The target was phosphatidylethanolamine-binding protein 4 from Eurotiales. Its binding site combined loops bearing polar and hydrophobic side chains, a few strand residues and largely greasy helical surfaces.

Target sequence: MATTITTTTTTITTTTDTLQKHQIIGDILAPGTKIPYNLQIKWPSATLCKPGQAIHRDATQPCPEVWVDPPPENPGKAGTFVLLMVDPDLTRRHDTTFGQVRHWLAVRASVDSFGRVKDLDDTISPYVGPAPLPVPHLPGSPHPSRYTFILCRHKDSAPNPALHIDPDSLRDEFEGQPGELGKASQDMIDRMRFNTQRFIERNGLEVVGATFMFVEGNLKSGVANLGLAAQGIGDKIVGK

Starting 67-residue minibinder: SRFRRALRALIRFLRSLPGVEVFIIPASDSDDDDDDDDKALIGVKTKKAFGFAVLYLDEGRIYLKFI

Folding the sequences together gives this model.
Amino acid sequence: MATTITTTTTTITTTTDTLQKHQIIGDILAPGTKIPYNLQIKWPSATLCKPGQAIHRDATQPCPEVWVDPPPENPGKAGTFVLLMVDPDLTRRHDTTFGQVRHWLAVRASVDSFGRVKDLDDTISPYVGPAPLPVPHLPGSPHPSRYTFILCRHKDSAPNPALHIDPDSLRDEFEGQPGELGKASQDMIDRMRFNTQRFIERNGLEVVGATFMFVEGNLKSGVANLGLAAQGIGDKIVGK
Amino acid sequence: SRFRRALRALIRFLRSLPGVEVFIIPASDSDDDDDDDDKALIGVKTKKAFGFAVLYLDEGRIYLKFI
């Protein structure tokens, strides 16, 4: 007895499959989300070609180029796009206390006939590279962040639709703290407790492409020593 | 608590470094007295950069992770 489905099959791991396997779909994007395009993220000294690559932290600091792969067939009908970069893993995997950190939110973007995403300098949240402090991520952390890039299109063709970002309760808690932060610090506070899925749904967006990376750091004597000293103090107090 | 002592020691150490400013964003559940504090968001400013880090306790070990 044979159920006829496909007699010859080549199994191809899609972007959707990889993002599902790493729980990007589910944790950041709504269950059942399909990812029709891959994204390539290009820095001067590194390229994120496939989801889940490890990219050296120093390479990620300048603002990258973003390319849709393969290029869309009808670029003149592509519509208006939103590009988002988030880190959902601030502490333990699946701990939502601080929500997601939005590292980049560019609006009113376009995609050209070669697949390049253009107009990425029109930002609500300008690009801030992973771990922007010069202290590298320590080796052996059990919970590396899945830095995720998401390209969305507006479902509605209305010109210049306003984007709604839900209020952030961290701002209210922090605004009572006198004298410790400038405006740049306020911008970082405003990026926290972000909920990508809710943002996409609230604003009538649909996912066009997505990818993610892990970020590696070099251990440098001076900067790494600061991180190790801080961890050693913590372990000593805890009794380890 | 153990975590709070580690946090205070870390903050004191970081503030002792020249050119380093530190602030804390607490992340406790205000209504649950049974929760031990096990994480804090920390802003760190140096001459070269400003960024955020999280100090968190997991399985008896404290980690510092920069964002």
């Amino acid at each position: 007895m044979a159920t006829t489905i496909t007699t010859t099959t080549t199994t191809i791991t899609t972007t959707t499959d990889t993002l599902q396997k790493h729980q990007i779909i589910g944790d950041i994007l709504a269950p059942g989300t399909k990812i029709p395009y891959n994204l390539q993220i290009k820095w001067p000294s590194a390229t994120l070609c496939k989801p889940g690559q490890a990219i050296h932290r120093d390479a990620t600091q300048p603002c990258p180029e973003v390319w849709v792969d393969p290029p869309p067939e009808n670029p003149g009908k592509a519509g208006t796009f939103v590009l988002l970069m988030v880190d959902p893993d601030l502490t333990r995997r699946h701990d939502t206390t601080f929500g997601q950190v939005r590292h980049w939110l560019a609006v009113r973007a376009s995609v050209d006939s070669f697949g390049r995403v253009k107009d990425l300098d029109d930002t609500i949240s300008p690009y801030v590279g992973p771990a922007p402090l010069p202290v590298p991520h320590l080796p052996g952390s059990p919970h590396p962040s899945r830095y995720t890039f998401i390209l969305c299109r507006h479902k509605d063709s209305a010109p210049n639709p306003a984007l709604h970002i839900d209020p952030d309760s961290l701002r209210d808690e922090f605004e009572g703290q006198p004298g410790e932060l400038g405006k740049a610090s306020q911008d970082m506070i405003d990026r926290m407790r972000f909920n990508t899925q809710r943002f996409i749904e609230r604003n009538g967006l649909e996912v066009v492409g997505a990818t993610f990376m892990f970020v590696e750091g070099n251990l440098k004597s001076g900067v790494a020593n600061l991180g190790l000293a801080a961890q050693g103090i913590g372990d000593k107090i805890v009794g380890k | 608590s153990r975590f709070r002592r580690a946090l205070r020691a870390l903050i004191r150490f970081l503030r002792s470094l020249p050119g380093v400013e530190v602030f804390i964003i607490p992340a406790s559940d205000s209504d649950d007295d049974d929760d031990d504090d096990d994480k804090a968001l920390i802003g760190v400013k140096t001459k070269k950069a400003f960024g955020f880090a999280v100090l968190y306790l997991d399985e008896g070990r404290i980690y510092l992770k920069f964002i």

Nothing was measured in a lab; every structure and outcome here was computed. Each trial was compared with the reference, the best design up to that point. Below, residues numbered up to 67 are the binder's, and higher numbers are the target's.

Trial 1 was L57Y+R61H+K65Y. L57 grazed target R92, R61 had no stable partner, and K65 hydrogen-bonded to S145 and the backbones of D89 and H143. With these swaps, the binder was predicted to bind far less avidly. No reliable pose emerged. Tyrosine probably could not replace lysine's three-way hydrogen bonding, though any of the swaps could have contributed.

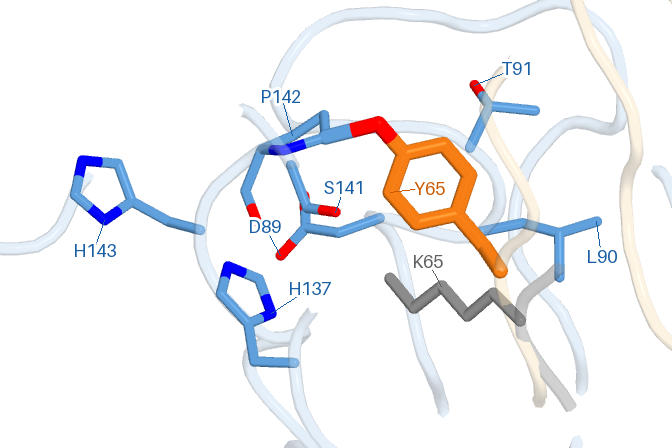
K65Y near target D89, S141 and H143, with the old side chain gray, the new one orange and target residues blue. The close-ups each come from a single predicted structure, whose polar contacts are dashed; the text follows the consensus of the predictions, so the two can differ.

Trial 2 was P26A+A40S+Y56E. P26 brushed target E173, A40 brushed F98, and Y56 lay against T91 and H143. If tested, this variant was expected to come out about level with the reference. The pose shifted, and E56 met R92 but sat near the like-charged D95, perhaps offsetting attraction with repulsion.

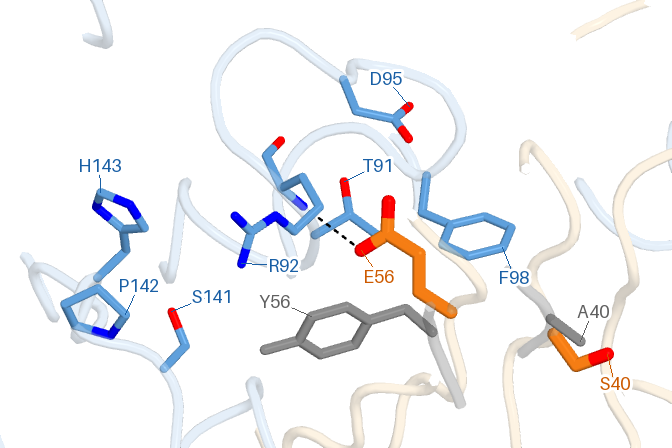
Y56E and A40S with target T91, R92, D95, F98 and H143.

Trial 3 was A9M+F52L. A9 lightly touched target I233, while F52 covered M188 and M192. Edited this way, the binder was predicted to bind about as strongly. M9 found no lasting partner, and L52 kept only M188 in a shifted pose. A smaller hydrophobe apparently sufficed at 52.

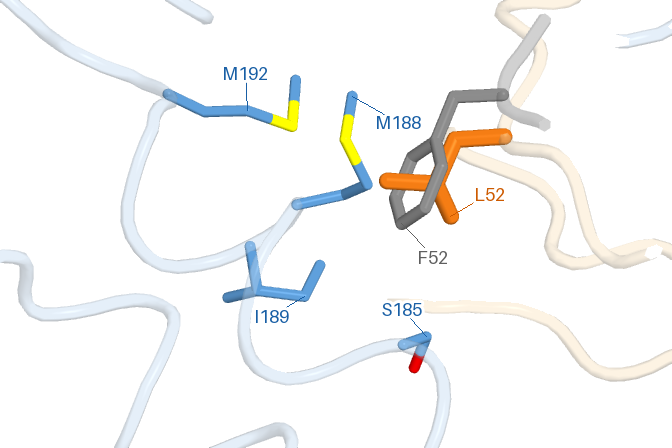
F52L beside target M188, I189 and M192.

Trial 4 was Y56D+G60W+L64V. Y56 rested on target T91 and H143, G60 made no consistent contact, and L64 skimmed A230. Relative to the reference, the swaps seemed in the model to strongly disfavor complex formation. Without a dependable pose, contacts offered no explanation. Replacing a loop glycine with bulky tryptophan may have strained the turn between strands.

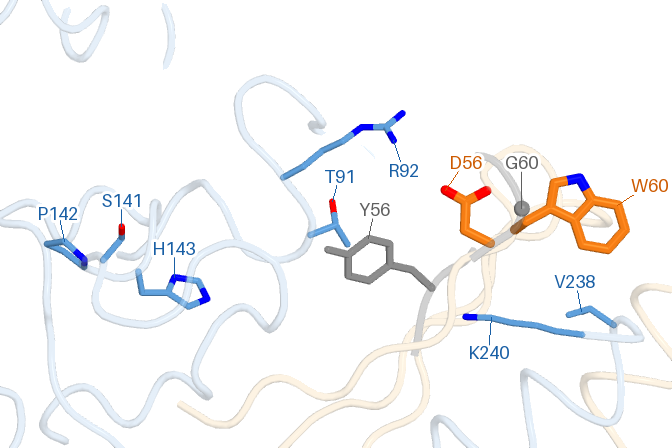
Y56D and G60W with target T91, R92, H143 and V238.

Trial 5 was L57Y+K65Y, again replacing the light touch on target R92 and the hydrogen bonds to D89, H143 and S145. The change greatly decreased predicted affinity. Once more the binder could not be placed with confidence, so R61H was not needed for the loss in trial 1. K65Y remained the likelier cause, though it was not separated from L57Y.

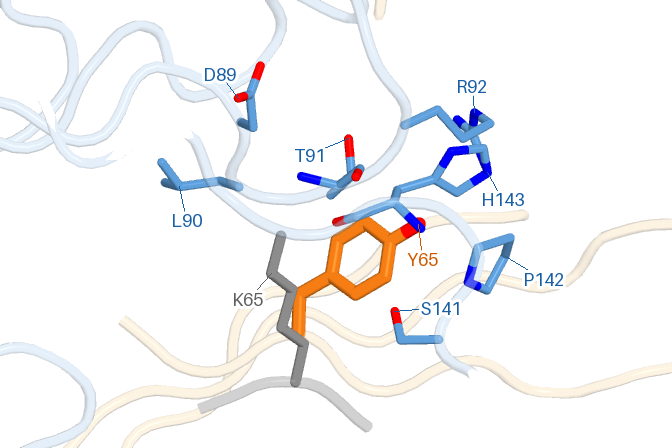
K65Y laid onto the earlier design's pose, near target D89, T91 and H143.

Trial 6 was F50W+F52M. Both phenylalanines leaned on target M188, and F52 also on M192. With this pair, the binder was expected to bind much as before. W50 spread over A184, S185 and M188, while M52 held only M188. This helical patch seemed to accept hydrophobes of several shapes.

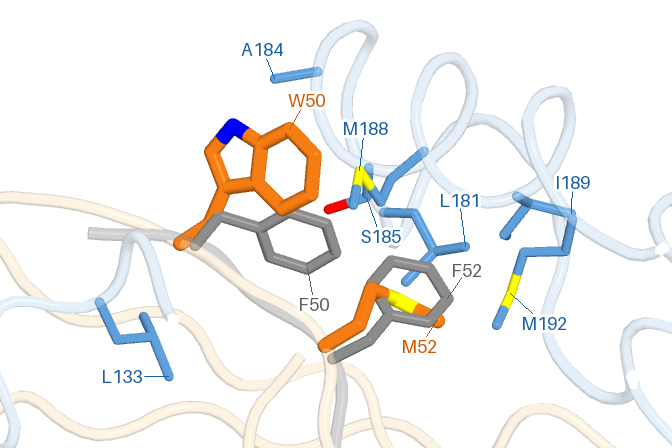
F50W and F52M with target A184, S185, M188 and M192.

Trial 7 was T46S+D58E. T46 had no regular contact, while D58 lay against target R92 and hydrogen-bonded to H143. Predictions put this variant far ahead, and it became the reference. In a shifted pose, E58 formed a salt bridge with R92 while both packing against and hydrogen-bonding to H143. Glutamate's extra methylene plausibly let one carboxylate reach both partners. S46 still had no steady partner, but an indirect contribution could not be excluded.

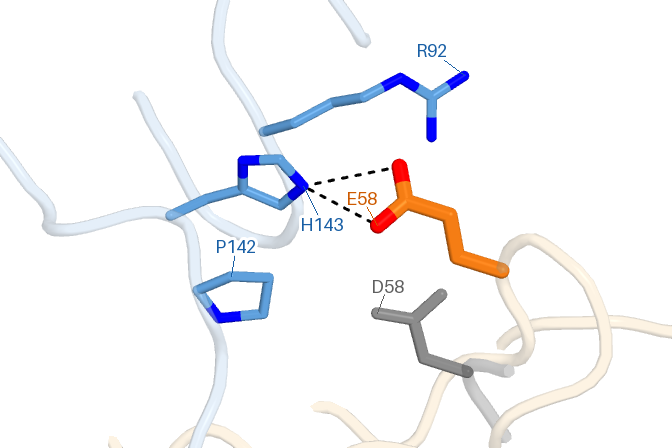
D58E with target R92, P142 and H143.

Trial 8 was A40S+F66V. A40 just reached target F98, and F66 sat on A131 and V135. The edited binder was predicted to bind about as strongly as the reference. S40 and V66 kept the same partners, suggesting that this loop did not require an aromatic ring at 66.

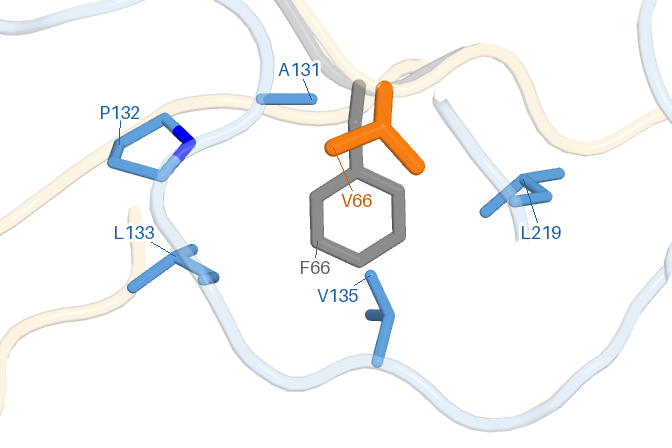
F66V beside target A131, L133 and V135.

Trial 9 was E58Y+K65T. E58 bridged target R92 and H143, while K65 made its three hydrogen bonds and lay along L90 and S141. In the model, the pair strongly disfavored complex formation. The pose moved, Y58 merely rested on R92, and T65 only grazed L90 and T91. Tyrosine lacked the charge and threonine the reach, which probably dismantled both polar anchors at once.

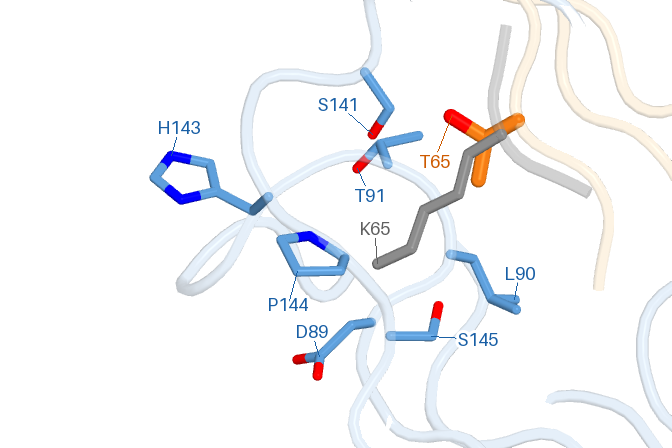
K65T with target D89, L90, T91, H143 and S145.

Trial 10 was S16L+A40M+Y56F. S16 had no steady partner, A40 brushed target F98, and Y56 contacted T91, S141 and H143, with a hydrogen bond to S141. These swaps sharply lowered predicted affinity. F56 kept T91 and H143 but lost S141, L16 and M40 gained nothing, and the shifted pose broke the salt bridge from binder R15 to target E180. The missing hydroxyl may have mattered, though it was not isolated.

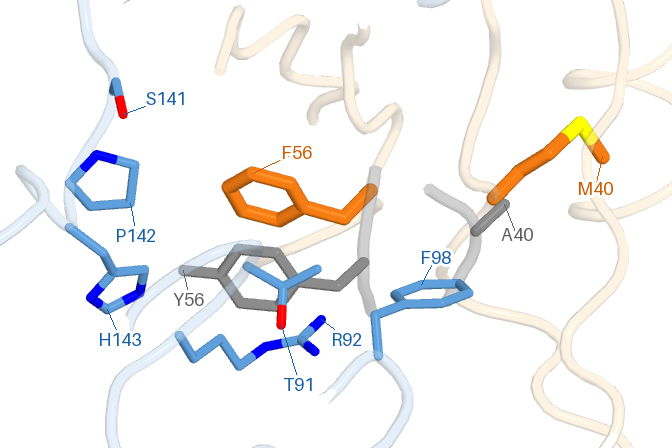
Y56F and A40M with target T91, F98, S141 and H143.

Trial 11 was Y56H+E58Y. Y56 held target T91, S141 and H143, and E58 held R92 and H143. With both replaced, the binder was predicted to bind less avidly. In the altered pose, H56 touched T91 and R92, and Y58 only R92. Neither reached H143, and the salt bridge was gone. As in trial 9, a neutral ring seemed a poor substitute for the carboxylate.

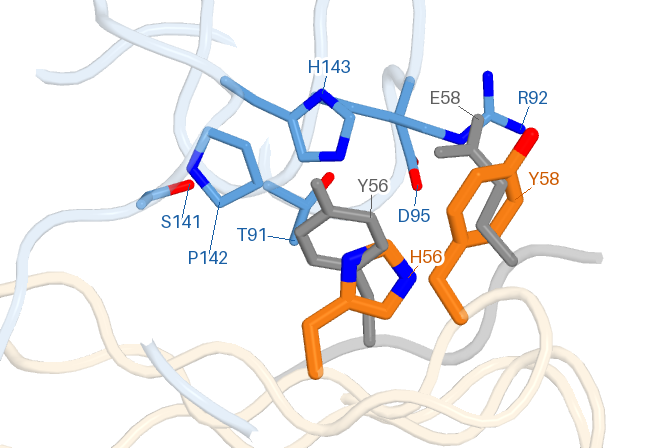
Y56H and E58Y with target T91, R92, S141 and H143.

Trial 12 was F13N+F50K+I67F. F13 had no stable contact in this reference, and F50 covered target D187, M188 and R191. I67 nestled against D87, L90 and V101, with a backbone hydrogen bond to A131. If tested, the variant was expected to fall behind. The pose shifted, N13 met A230, and K50 only skimmed L133 and A184. F67 reached M188 and M192 but lost D87 and the backbone bond. Charge at 50 probably suited the methionine surface poorly, and the larger ring may have displaced the binder's terminus.

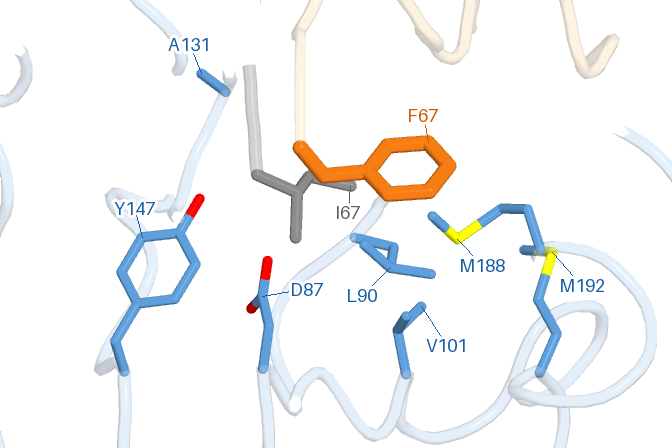
I67F with target D87, L90, V101, A131, M188 and M192.

Trial 13 was F50I+V54T. F50 lay on target D187, M188 and R191, and V54 on L90 and T91. The edited binder was predicted to bind more strongly and became the reference. I50 retained D187 and M188, while T54 kept valine's partners and added a hydrogen bond to the L90 backbone. Threonine offers a hydroxyl on nearly the same shape, a plausible source of the gain, although the swaps were not tried separately.

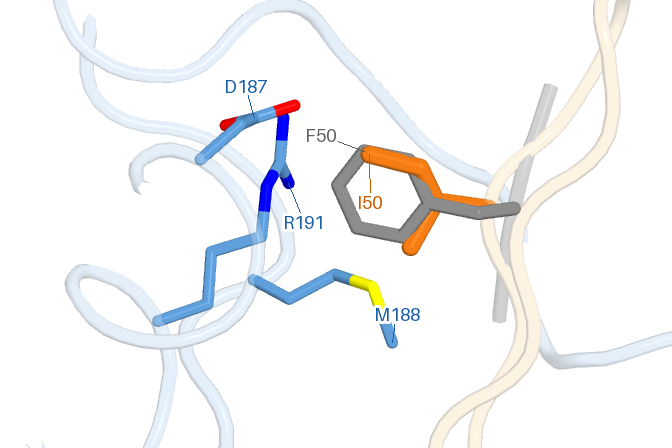
F50I beside target D187, M188 and R191.

Trial 14 was A40V+I50A+L64M. A40 brushed target F98, I50 pressed on D187 and M188, and L64 grazed V135 and I237. Relative to the reference, the modelled swaps disfavored complex formation. In a shifted pose, V40 and M64 made only glancing contacts, and A50 lost both partners, just brushing L133. Alanine was probably too small to cover M188.

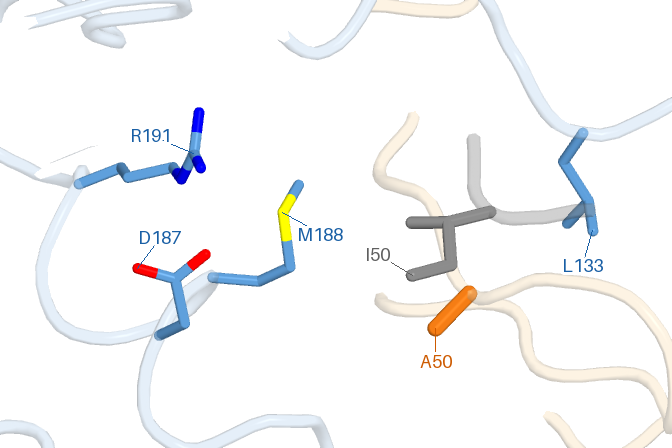
I50A with target L133, D187, M188 and R191.

Trial 15 was A9E+F23L+G51I. A9 skimmed target K236, F23 spanned F174, K183, A184, M188 and M192, and G51 had no steady contact. The change increased predicted affinity, and all three swaps entered the reference. The pose moved, leaving E9 without a lasting partner, L23 on L181 and M192, and I51 against I233 and I237. Isoleucine suits a strand and supplied a greasy side chain where glycine had none, which may explain the gain, though no swap was isolated.

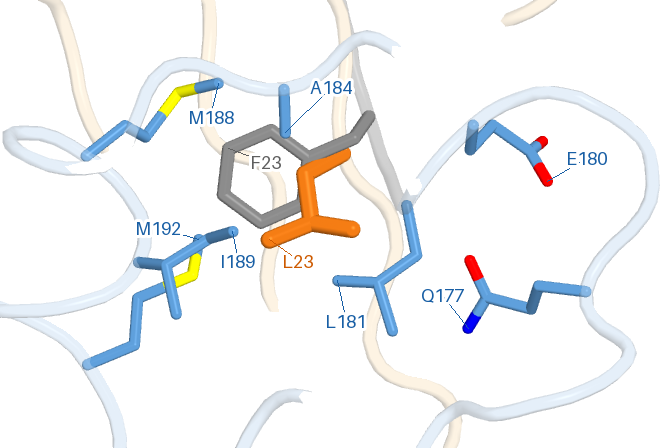
F23L with target L181, A184, M188 and M192.

Trial 16 was Y56F+R61K. Y56 rested on target T91 and H143, and R61 had no consistent partner. With these swaps, the binder was expected to bind less avidly. The pose shifted, F56 traded H143 for R92, and K61 remained unengaged. Both variants containing Y56F thus fell behind, while Y56E had been tolerated in an earlier background, hinting that a polar tip helped here.

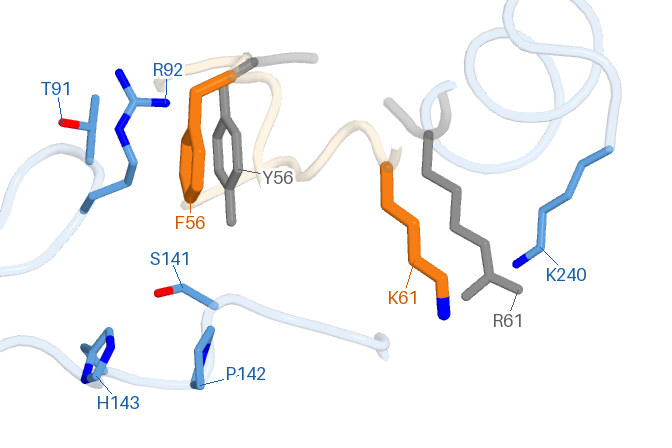
Y56F and R61K with target T91, R92, H143 and K240.

The best design overall came from trial 15 and carried A9E+F23L+T46S+F50I+G51I+V54T+D58E. It was predicted to bind far better than the start, with a confidently modelled interface.

Final sequence: SRFRRALRELIRFLRSLPGVEVLIIPASDSDDDDDDDDKALIGVKSKKAIIFATLYLEEGRIYLKFI

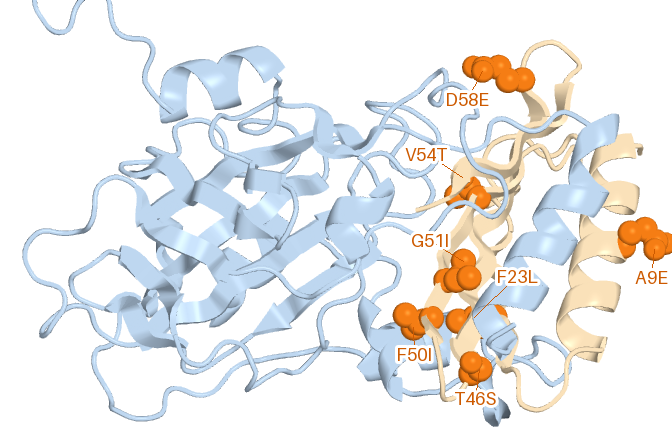
The final complex, with the target pale blue, the binder pale orange and side chains that differ from the start as orange spheres.

The predictions favored precise polar contacts along the target's loops. On the binder, that meant glutamate at 58 for R92 and H143, lysine at 65 for S145 and the nearby backbone, and threonine at 54 for the L90 backbone. Tyrosine at 56 lay on T91 and H143, and isoleucine at 67 fitted against L90 and V101 while its backbone bonded to A131.

On the target's helices, they favored hydrophobic cover: isoleucine at binder position 50 over M188, leucine at 23 against L181 and M192, and isoleucine at 51 against I233 and I237. Positions 52 and 66 tolerated smaller hydrophobes. The swaps to avoid, all judged in combination with others, were chiefly those removing lysine at 65 or the acid at 58, or placing phenylalanine at 56 or 67, or lysine or alanine at 50.